# Tuning a nanobody against emfourin

The target is emfourin, a protealysin inhibitor from Janibacter.

Target sequence: MGVTPAGEGGAPDPAREQPEPVDGAADAALRLTRTGGVAGLTRTRELTLGELPEPDARAFRSLIEGPQLPRLADEAPPRPDAFCYGLSCERPELDVQVPEAALPQATRRLFERTLRREG

Starting nanobody, numbered sequentially along the chain: QVQLVESGGGLVQAGGTLKLSCAASGSISRIFTMAWYRQAPGKQRELVASITLFGSTSYADSVKGRFTISKDNAENTLYLRMNSLKPEDTAVYYCKAFQFKRYGAATYWGQGTQVTVSS

Backbone model:
Amino acid sequence: MGVTPAGEGGAPDPAREQPEPVDGAADAALRLTRTGGVAGLTRTRELTLGELPEPDARAFRSLIEGPQLPRLADEAPPRPDAFCYGLSCERPELDVQVPEAALPQATRRLFERTLRREG
Amino acid sequence: QVQLVESGGGLVQAGGTLKLSCAASGSISRIFTMAWYRQAPGKQRELVASITLFGSTSYADSVKGRFTISKDNAENTLYLRMNSLKPEDTAVYYCKAFQFKRYGAATYWGQGTQVTVSS
Repeated sequence: MGVTPAGEGGAPDPAREQPEPVDGAADAALRLTRTGGVAGLTRTRELTLGELPEPDARAFRSLIEGPQLPRLADEAPPRPDAFCYGLSCERPELDVQVPEAALPQATRRLFERTLRREG
Repeated sequence: QVQLVESGGGLVQAGGTLKLSCAASGSISRIFTMAWYRQAPGKQRELVASITLFGSTSYADSVKGRFTISKDNAENTLYLRMNSLKPEDTAVYYCKAFQFKRYGAATYWGQGTQVTVSS
């Protein structure tokens, strides 16, 4: 149960034993990255959940709060020339890399339309 | 690394005003969000207000209309103007910075500054 973000820069010891209150703070930061592929290009989008259409924001929140992305990242070997997606999130804290082949189709579509969106 | 130093806390009577400051230094490029949190005795740390590098702000319901978050980008200083203070606002207030890094992300906390609101 995630409650308080870790404090590392000289802050008091942050306790993480309680749920994180999210009222009025829906605008958590998110970074989505696609790397690899034949051309080796990187595409990155940094945004807040509040910038997304409601269904997409809900889908991202489900992915970020659930266990699926970390499990897929641990289980799938990287493949040369294939895309790899990175997702980093501020609240709750998450930083995972998942190969394209490991992602469900709906998640891959969500990631791709988010990367195409103009901020 | 990023260092955050809060100042401006103190004792004030109910209905009063305080302005908190948080000076950021170190490797401060690409700080994506900054925020104020607070922690009252016996309670979990809660988000009070946040601001992105693009100026988008968000507030906890308990402080909307009374508190204003702002940032001076030239001085890399985060502010929290607190008006109409109530005894319930008594807490240690912490500055937080969130940074996307080339690999992953980082969260930094200040040491905290005490705000005490007497009735």

All structures and binding effects here come from computational prediction, not from laboratory tests.

## Candidate 1

Should the binder's Phe54 and Ser56 (CDR2) both change to Arg, and Arg102 (CDR3) to Glu, predicted recognition of the target improves greatly.

Ser56 has no stable contact, but in the shifted pose Arg56 forms a salt bridge with target Asp27, lies against target Gly50 and hydrogen-bonds to its backbone. A long, positive side chain suits this acidic patch and is the likeliest contributor, though it is not tested alone. Position 54 still has no steady partner, and 102 only grazes target Arg31 either way. This becomes the incumbent, the design to beat.

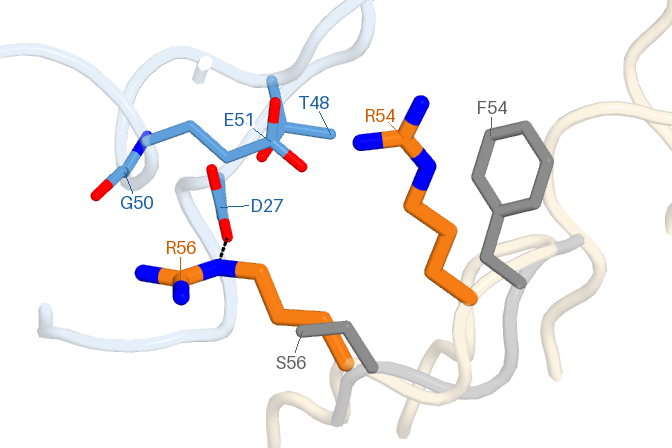
Ser56 to Arg and Phe54 to Arg near target Asp27, Thr48, Gly50 and Glu51, with old side chains gray, new ones orange and target residues blue. Only one of the repeated predictions is pictured each time, with dashes for its possible hydrogen bonds; the text counts only contacts that most of the models share.

## Candidate 2

For Ser58 to Ala in CDR2, with Lys101 to Leu and Ala106 to Glu in CDR3, the model expects binding to fall sharply.

No reliable complex emerges. In the incumbent, Ser58 hydrogen-bonds to the backbone of target Gly24, Lys101 uses its own backbone to bond to target Arg31, and Ala106 has no steady contact. Losing the serine hydroxyl could hurt, as could adding negative charge near an acidic target. The incumbent stays.

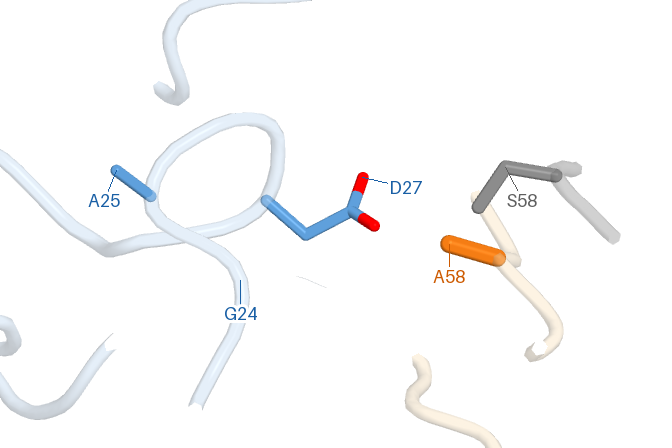
Ser58 to Ala beside target Gly24, Ala25 and Asp27.

## Candidate 3

With Ser58 to Ala and Lys101 to Leu again, plus Ala105 to Ser in CDR3, the binder is predicted to bind more readily.

Ala58 only skims target Val22, Gly24 and Asp27, and Ser105 drops a faint contact with target Gly7. Leu101 keeps the bond to target Arg31, which needs only backbone. As the pose shifts, the binder's Arg54 gains a salt bridge with target Glu51, while Arg56 rests against that glutamate and hydrogen-bonds to target Thr48.

The two repeated changes are thus tolerable, which suggests Glu106 was the trouble in candidate 2, unless Ser105 compensates here. This is the new incumbent.

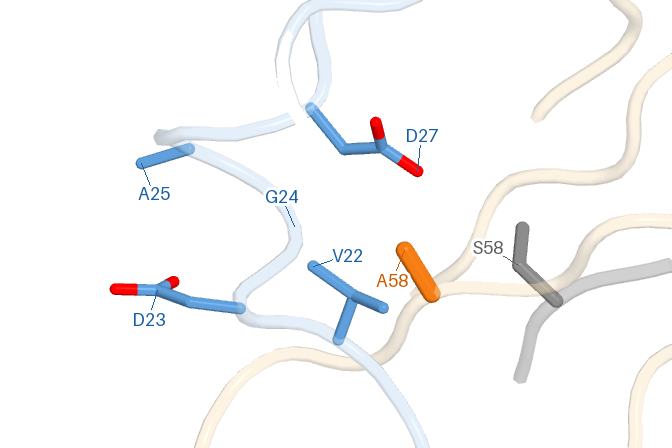
Ser58 to Ala beside target Val22, Asp23, Gly24, Ala25 and Asp27.

## Candidate 4

Should Phe100 change to Tyr and Thr107 to Asn, both in CDR3, recognition is predicted to deteriorate badly.

The model cannot place this binder with confidence. The incumbent's Phe100 sits against target strand residues Ala29, Leu30, Arg31, Glu46 and Ser88, where an added hydroxyl may not fit. Asn107 could also disrupt the hydrogen bond from Thr107 to target Glu93. Neither change is kept.

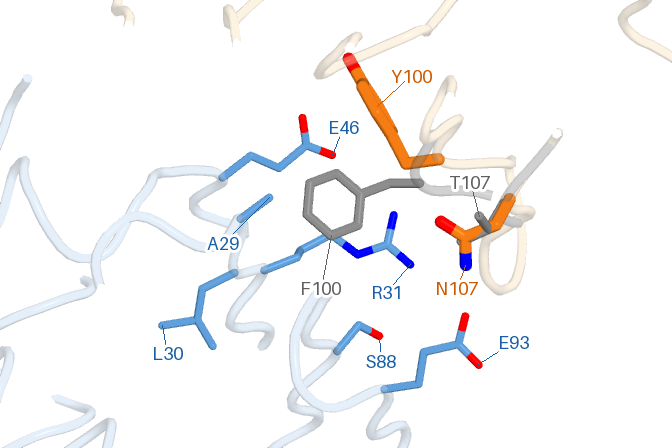
Phe100 to Tyr and Thr107 to Asn, overlaid on the incumbent's pose, with target Ala29, Leu30, Arg31, Glu46, Ser88 and Glu93.

## Candidate 5

For Thr33 to Ile (CDR1), Ala58 back to Ser and Phe98 to Leu (CDR3), the model expects a steep drop in binding.

The docking becomes uncertain. In the incumbent, Phe98 covers target Ala29 and Glu90, which Thr33 only brushes. Ser58 has already worked in an earlier incumbent, so suspicion falls on the smaller leucine replacing a flat ring, or on the bulkier Ile33. The incumbent holds.

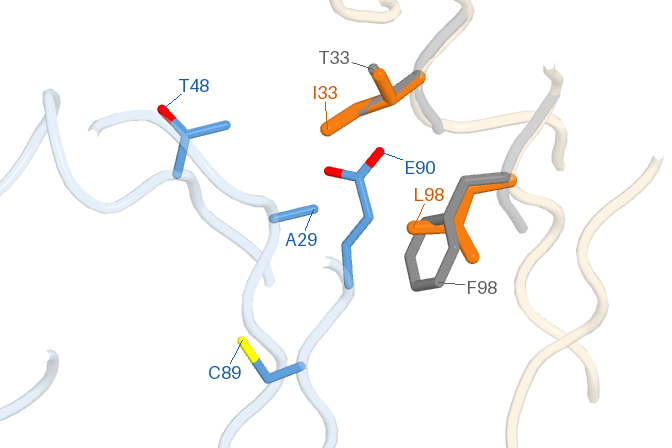
Phe98 to Leu and Thr33 to Ile, overlaid on the incumbent's pose, near target Ala29, Thr48, Cys89 and Glu90.

## Candidate 6

With Arg54 to Met and Arg56 to Tyr, the binder is predicted to engage the target far less readily.

The salt bridges to target Glu51 and Asp27 disappear, as do the hydrogen bonds to target Thr48 and Gly50. Tyr56 merely leans on Glu51, and Met54 grazes target Gly119. In the shifted pose, the binder's Tyr37 bonds to target Arg91 and its Ser50 meets Asp27, but its Gly104 loses a backbone bond to target Arg31. Removing both positive charges from this acidic patch probably explains the decline, and both arginines stay.

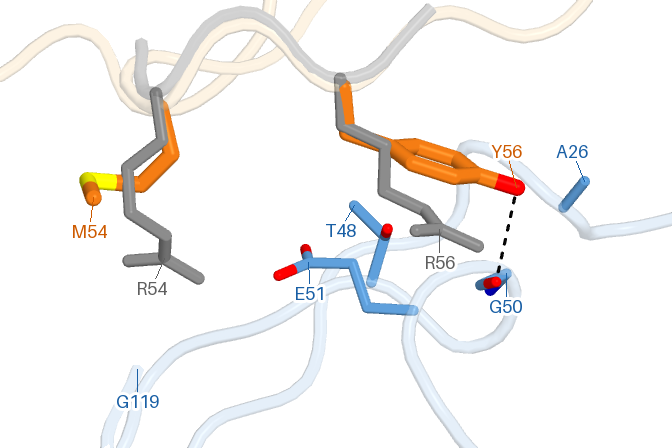
Arg56 to Tyr and Arg54 to Met, with the old binder overlaid on the new pose, near target Ala26, Thr48, Gly50, Glu51 and Gly119.

## Candidate 7

Should Phe32 (CDR1) change to Gly and Phe100 to Leu, predicted recognition deteriorates sharply.

No dependable pose remains. The incumbent's Phe32 lies on target Ala29, Glu46 and Leu47, sharing the first two with Phe100. Deleting one ring and shrinking the other likely leaves much of this strand surface uncovered. The candidate is dropped.

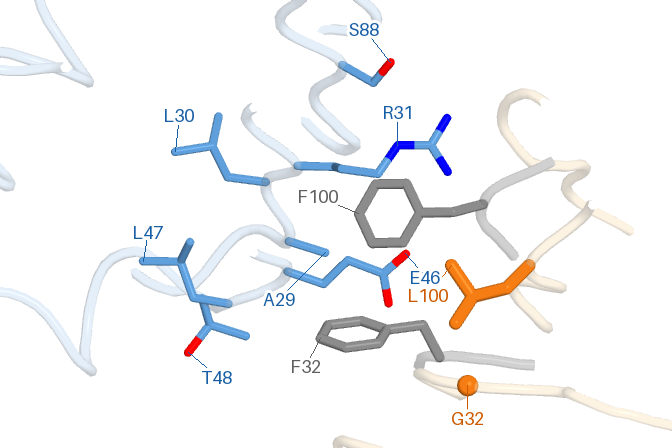
Phe32 to Gly and Phe100 to Leu, overlaid on the incumbent's pose, with target Ala29, Arg31, Glu46, Leu47 and Ser88.

## Candidate 8

For Thr33 to Phe, Tyr59 to Trp (CDR2) and Glu102 to Tyr, the model expects binding to fall a long way.

Locally, little looks amiss. Phe33 packs more fully against target Ala29 and Glu90, Trp59 keeps the main-chain hydrogen bond with target Gly24, and Tyr102 skims target Arg31 as Glu102 does. The pose moves, however, bringing the binder's Phe32 onto target Thr48 and its Tyr37 into a bond with target Arg91, while Arg56 loses its salt bridge to target Asp27. That loss may outweigh the added packing. Nothing carries forward.

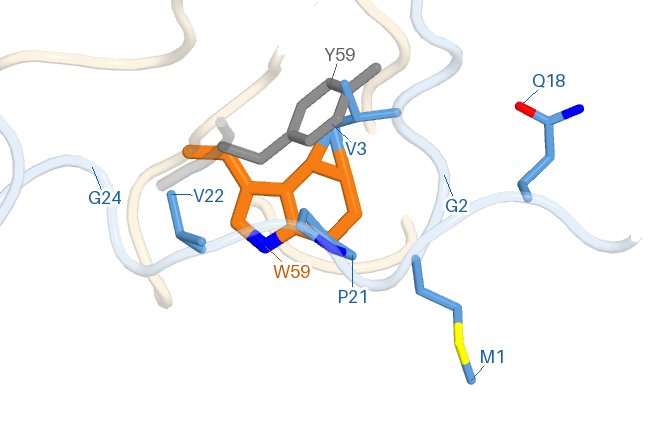
Tyr59 to Trp near target Gln18, Pro21, Val22 and Gly24.

## Candidate 9

With Phe32 to Ile, Arg56 to Tyr and Phe98 to Lys, the binder is expected to bind much less readily.

The model finds no convincing arrangement. Both rings flanking target Ala29 at these positions are gone, along with the charge that pairs with target Asp27. Lys98 could in principle pair with target Glu90, but there is no sign of a rescue. The incumbent stands.

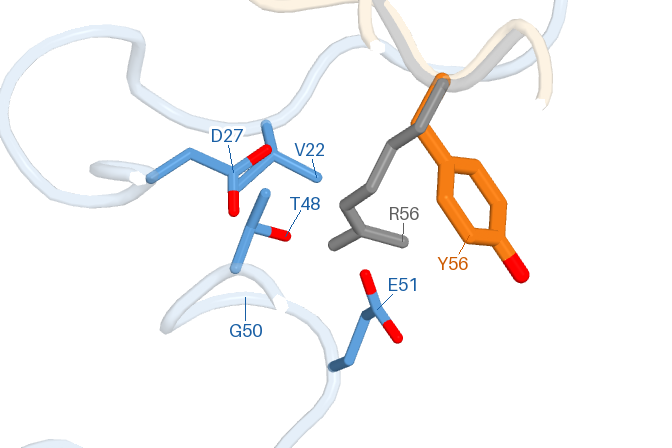
Arg56 to Tyr, overlaid on the incumbent's pose, near target Asp27, Thr48, Gly50 and Glu51.

## Candidate 10

Should Phe32 change to Met, with Lys96 to Asn and Gly104 to Lys in CDR3, recognition is predicted to worsen greatly.

The pose is unresolved, and each change is suspect. Methionine lacks the flat face of Phe32. Asparagine cannot reproduce the salt bridge from Lys96 to target Glu90, although it removes a like charge near target Arg91. Lysine at 104 may distort the backbone that bonds to target Arg31. All three are discarded.

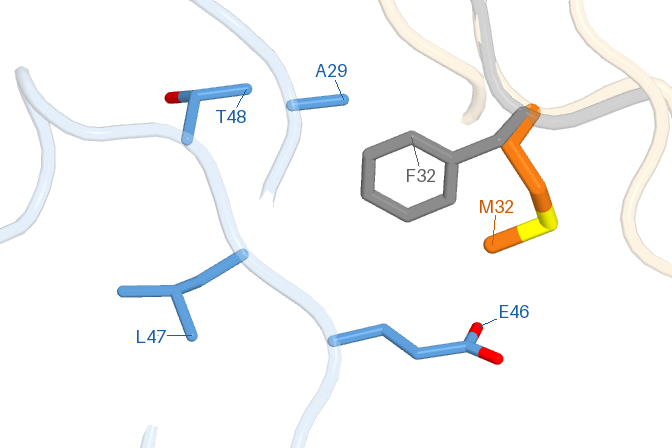
Phe32 to Met, overlaid on the incumbent's pose, with target Ala29, Glu46, Leu47 and Thr48.

## Candidate 11

For Ala58 to Gly, Lys96 to Ser and Glu102 to Val, the model expects a large fall in binding.

Again there is no trustworthy complex. Ala58 and Glu102 make only glancing contacts in the incumbent, so losing the Lys96 salt bridge to target Glu90 is the simplest explanation, though altered loop shape is also possible. The incumbent remains.

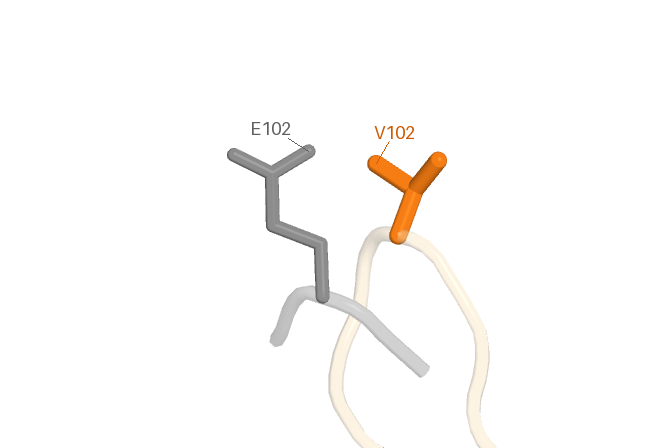
Glu102 to Val, overlaid on the incumbent's pose, with no target residue near enough to draw.

## Candidate 12

With Arg54 to Tyr and Tyr103 to Trp (CDR3), the binder is predicted to bind more readily.

In a shifted pose, Tyr54 replaces the salt bridge to target Glu51 with a hydrogen bond and packing against the same residue. Position 54 therefore need not be positive, and a ring with a hydrogen-bond donor seems to suit this helical spot. Tyr103 grazes target Arg31, whereas Trp103 has no stable contact, so the contacts do not explain any share it has in the gain. Both changes enter the new incumbent.

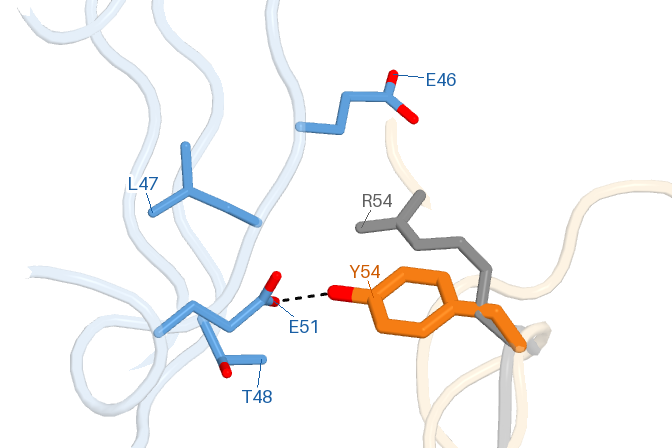
Arg54 to Tyr, with the old binder overlaid on the new pose, near target Glu46, Leu47, Thr48 and Glu51.

## Candidate 13

Should Phe100 and Glu102 both change to Ser, predicted recognition deteriorates severely.

No pose is credible. Glu102 hardly reaches target Arg31, so the likelier cause is that a small, polar serine cannot fill the space Phe100 occupies among target Ala29, Leu30, Arg31, Glu46 and Ser88. The incumbent is retained.

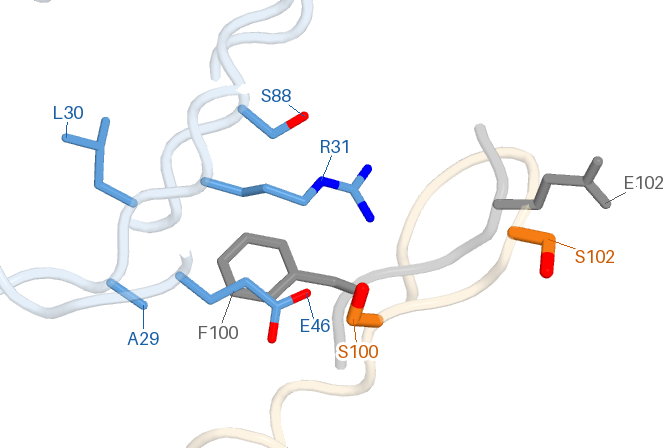
Phe100 to Ser and Glu102 to Ser, overlaid on the incumbent's pose, with target Ala29, Leu30, Arg31, Glu46 and Ser88.

## Candidate 14

For Tyr54 to Lys and Ser105 to Thr, the model expects binding to drop steeply.

The binder has no well-defined placement. Lysine gives up the ring and hydroxyl that Tyr54 sets against target Glu51, while threonine adds branching where Ser105 brushes target Asp95. Since Arg54 worked earlier, positive charge itself is an unlikely culprit, and the contacts leave the size of the drop unexplained. Neither change survives.

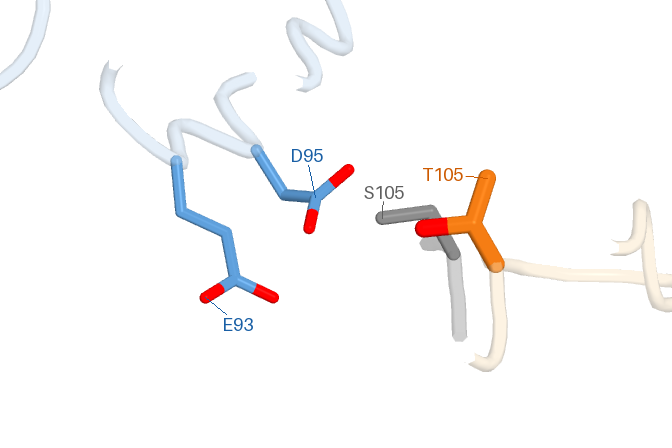
Ser105 to Thr, overlaid on the incumbent's pose, near target Glu93 and Asp95.

## Candidate 15

With Phe32 to Leu and Tyr59 to Phe, the binder is predicted to bind far less readily.

Leu32 keeps target Ala29 but no longer reaches target Glu46 or Leu47. Phe59 loses the main-chain bond with target Gly24, presumably because the pose shifts, since that bond needs no hydroxyl. The binder's own Leu47 also leaves Gly24, and its Tyr54 and Arg56 lose their hydrogen bonds to target Glu51 and Thr48. A new bond from Thr33 to target Glu90 apparently cannot compensate, so the incumbent stays.

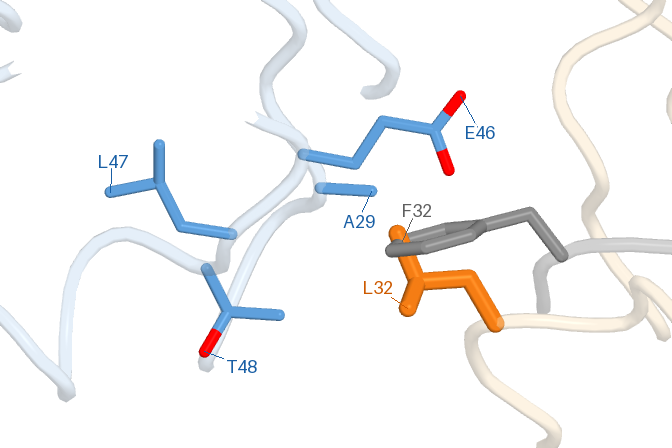
Phe32 to Leu beside target Ala29, Glu46, Leu47 and Thr48.

## Candidate 16

Should Phe32 change to His, Tyr54 to Phe and Phe98 to Ile, recognition is expected to deteriorate greatly.

The model settles on no clear pose. Histidine puts a smaller, more polar ring at 32, and isoleucine removes the ring at 98, plausibly weakening the packing around target Ala29. Phe54 also lacks a hydroxyl to offer target Glu51. None is adopted.

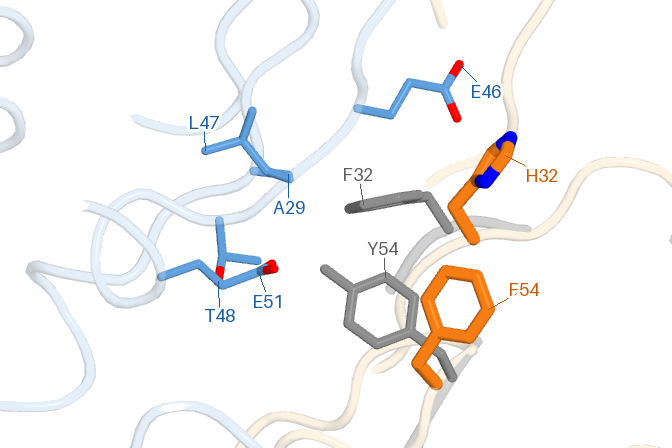
Tyr54 to Phe and Phe32 to His, overlaid on the incumbent's pose, with target Ala29, Glu46, Leu47, Thr48 and Glu51.

## The resulting design and what emfourin wants

Candidate 12 is the best overall, with a confidently modelled interface and much better predicted binding than the start. It carries Arg56 and Glu102 from candidate 1, Ala58, Leu101 and Ser105 from candidate 3, and its own Tyr54 and Trp103.

Final sequence: QVQLVESGGGLVQAGGTLKLSCAASGSISRIFTMAWYRQAPGKQRELVASITLYGRTAYADSVKGRFTISKDNAENTLYLRMNSLKPEDTAVYYCKAFQFLEWGSATYWGQGTQVTVSS

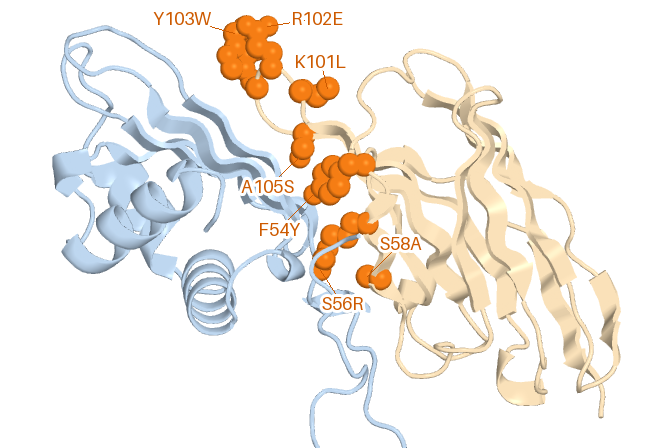
The final complex, with the target pale blue, the binder pale orange and side chains that differ from the start as orange spheres.

The predictions favor phenylalanine at binder positions 32, 98 and 100, clustered around target Ala29 and covering the neighboring strands. Every candidate replacing one fares much worse, although always alongside other changes.

Around that core, they favor partners for the target's acidic residues: Arg56 for Asp27, with hydrogen bonds to Thr48 and Gly50; Lys96 for Glu90, despite the nearby Arg91; and Tyr54 for Glu51, where arginine also serves.

The binder's backbone holds target Arg31 through positions 101 and 104, and target Gly24 through 59. Leucine can replace lysine at 101, but the predictions favor keeping Gly104 and Tyr59, with a small alanine at 58 against target Asp27.

On this evidence, avoid shrinking the core rings or making them polar, neutralizing positions 56 or 96, placing glutamate at 106, and adding bulk that pulls Arg56 away from target Asp27.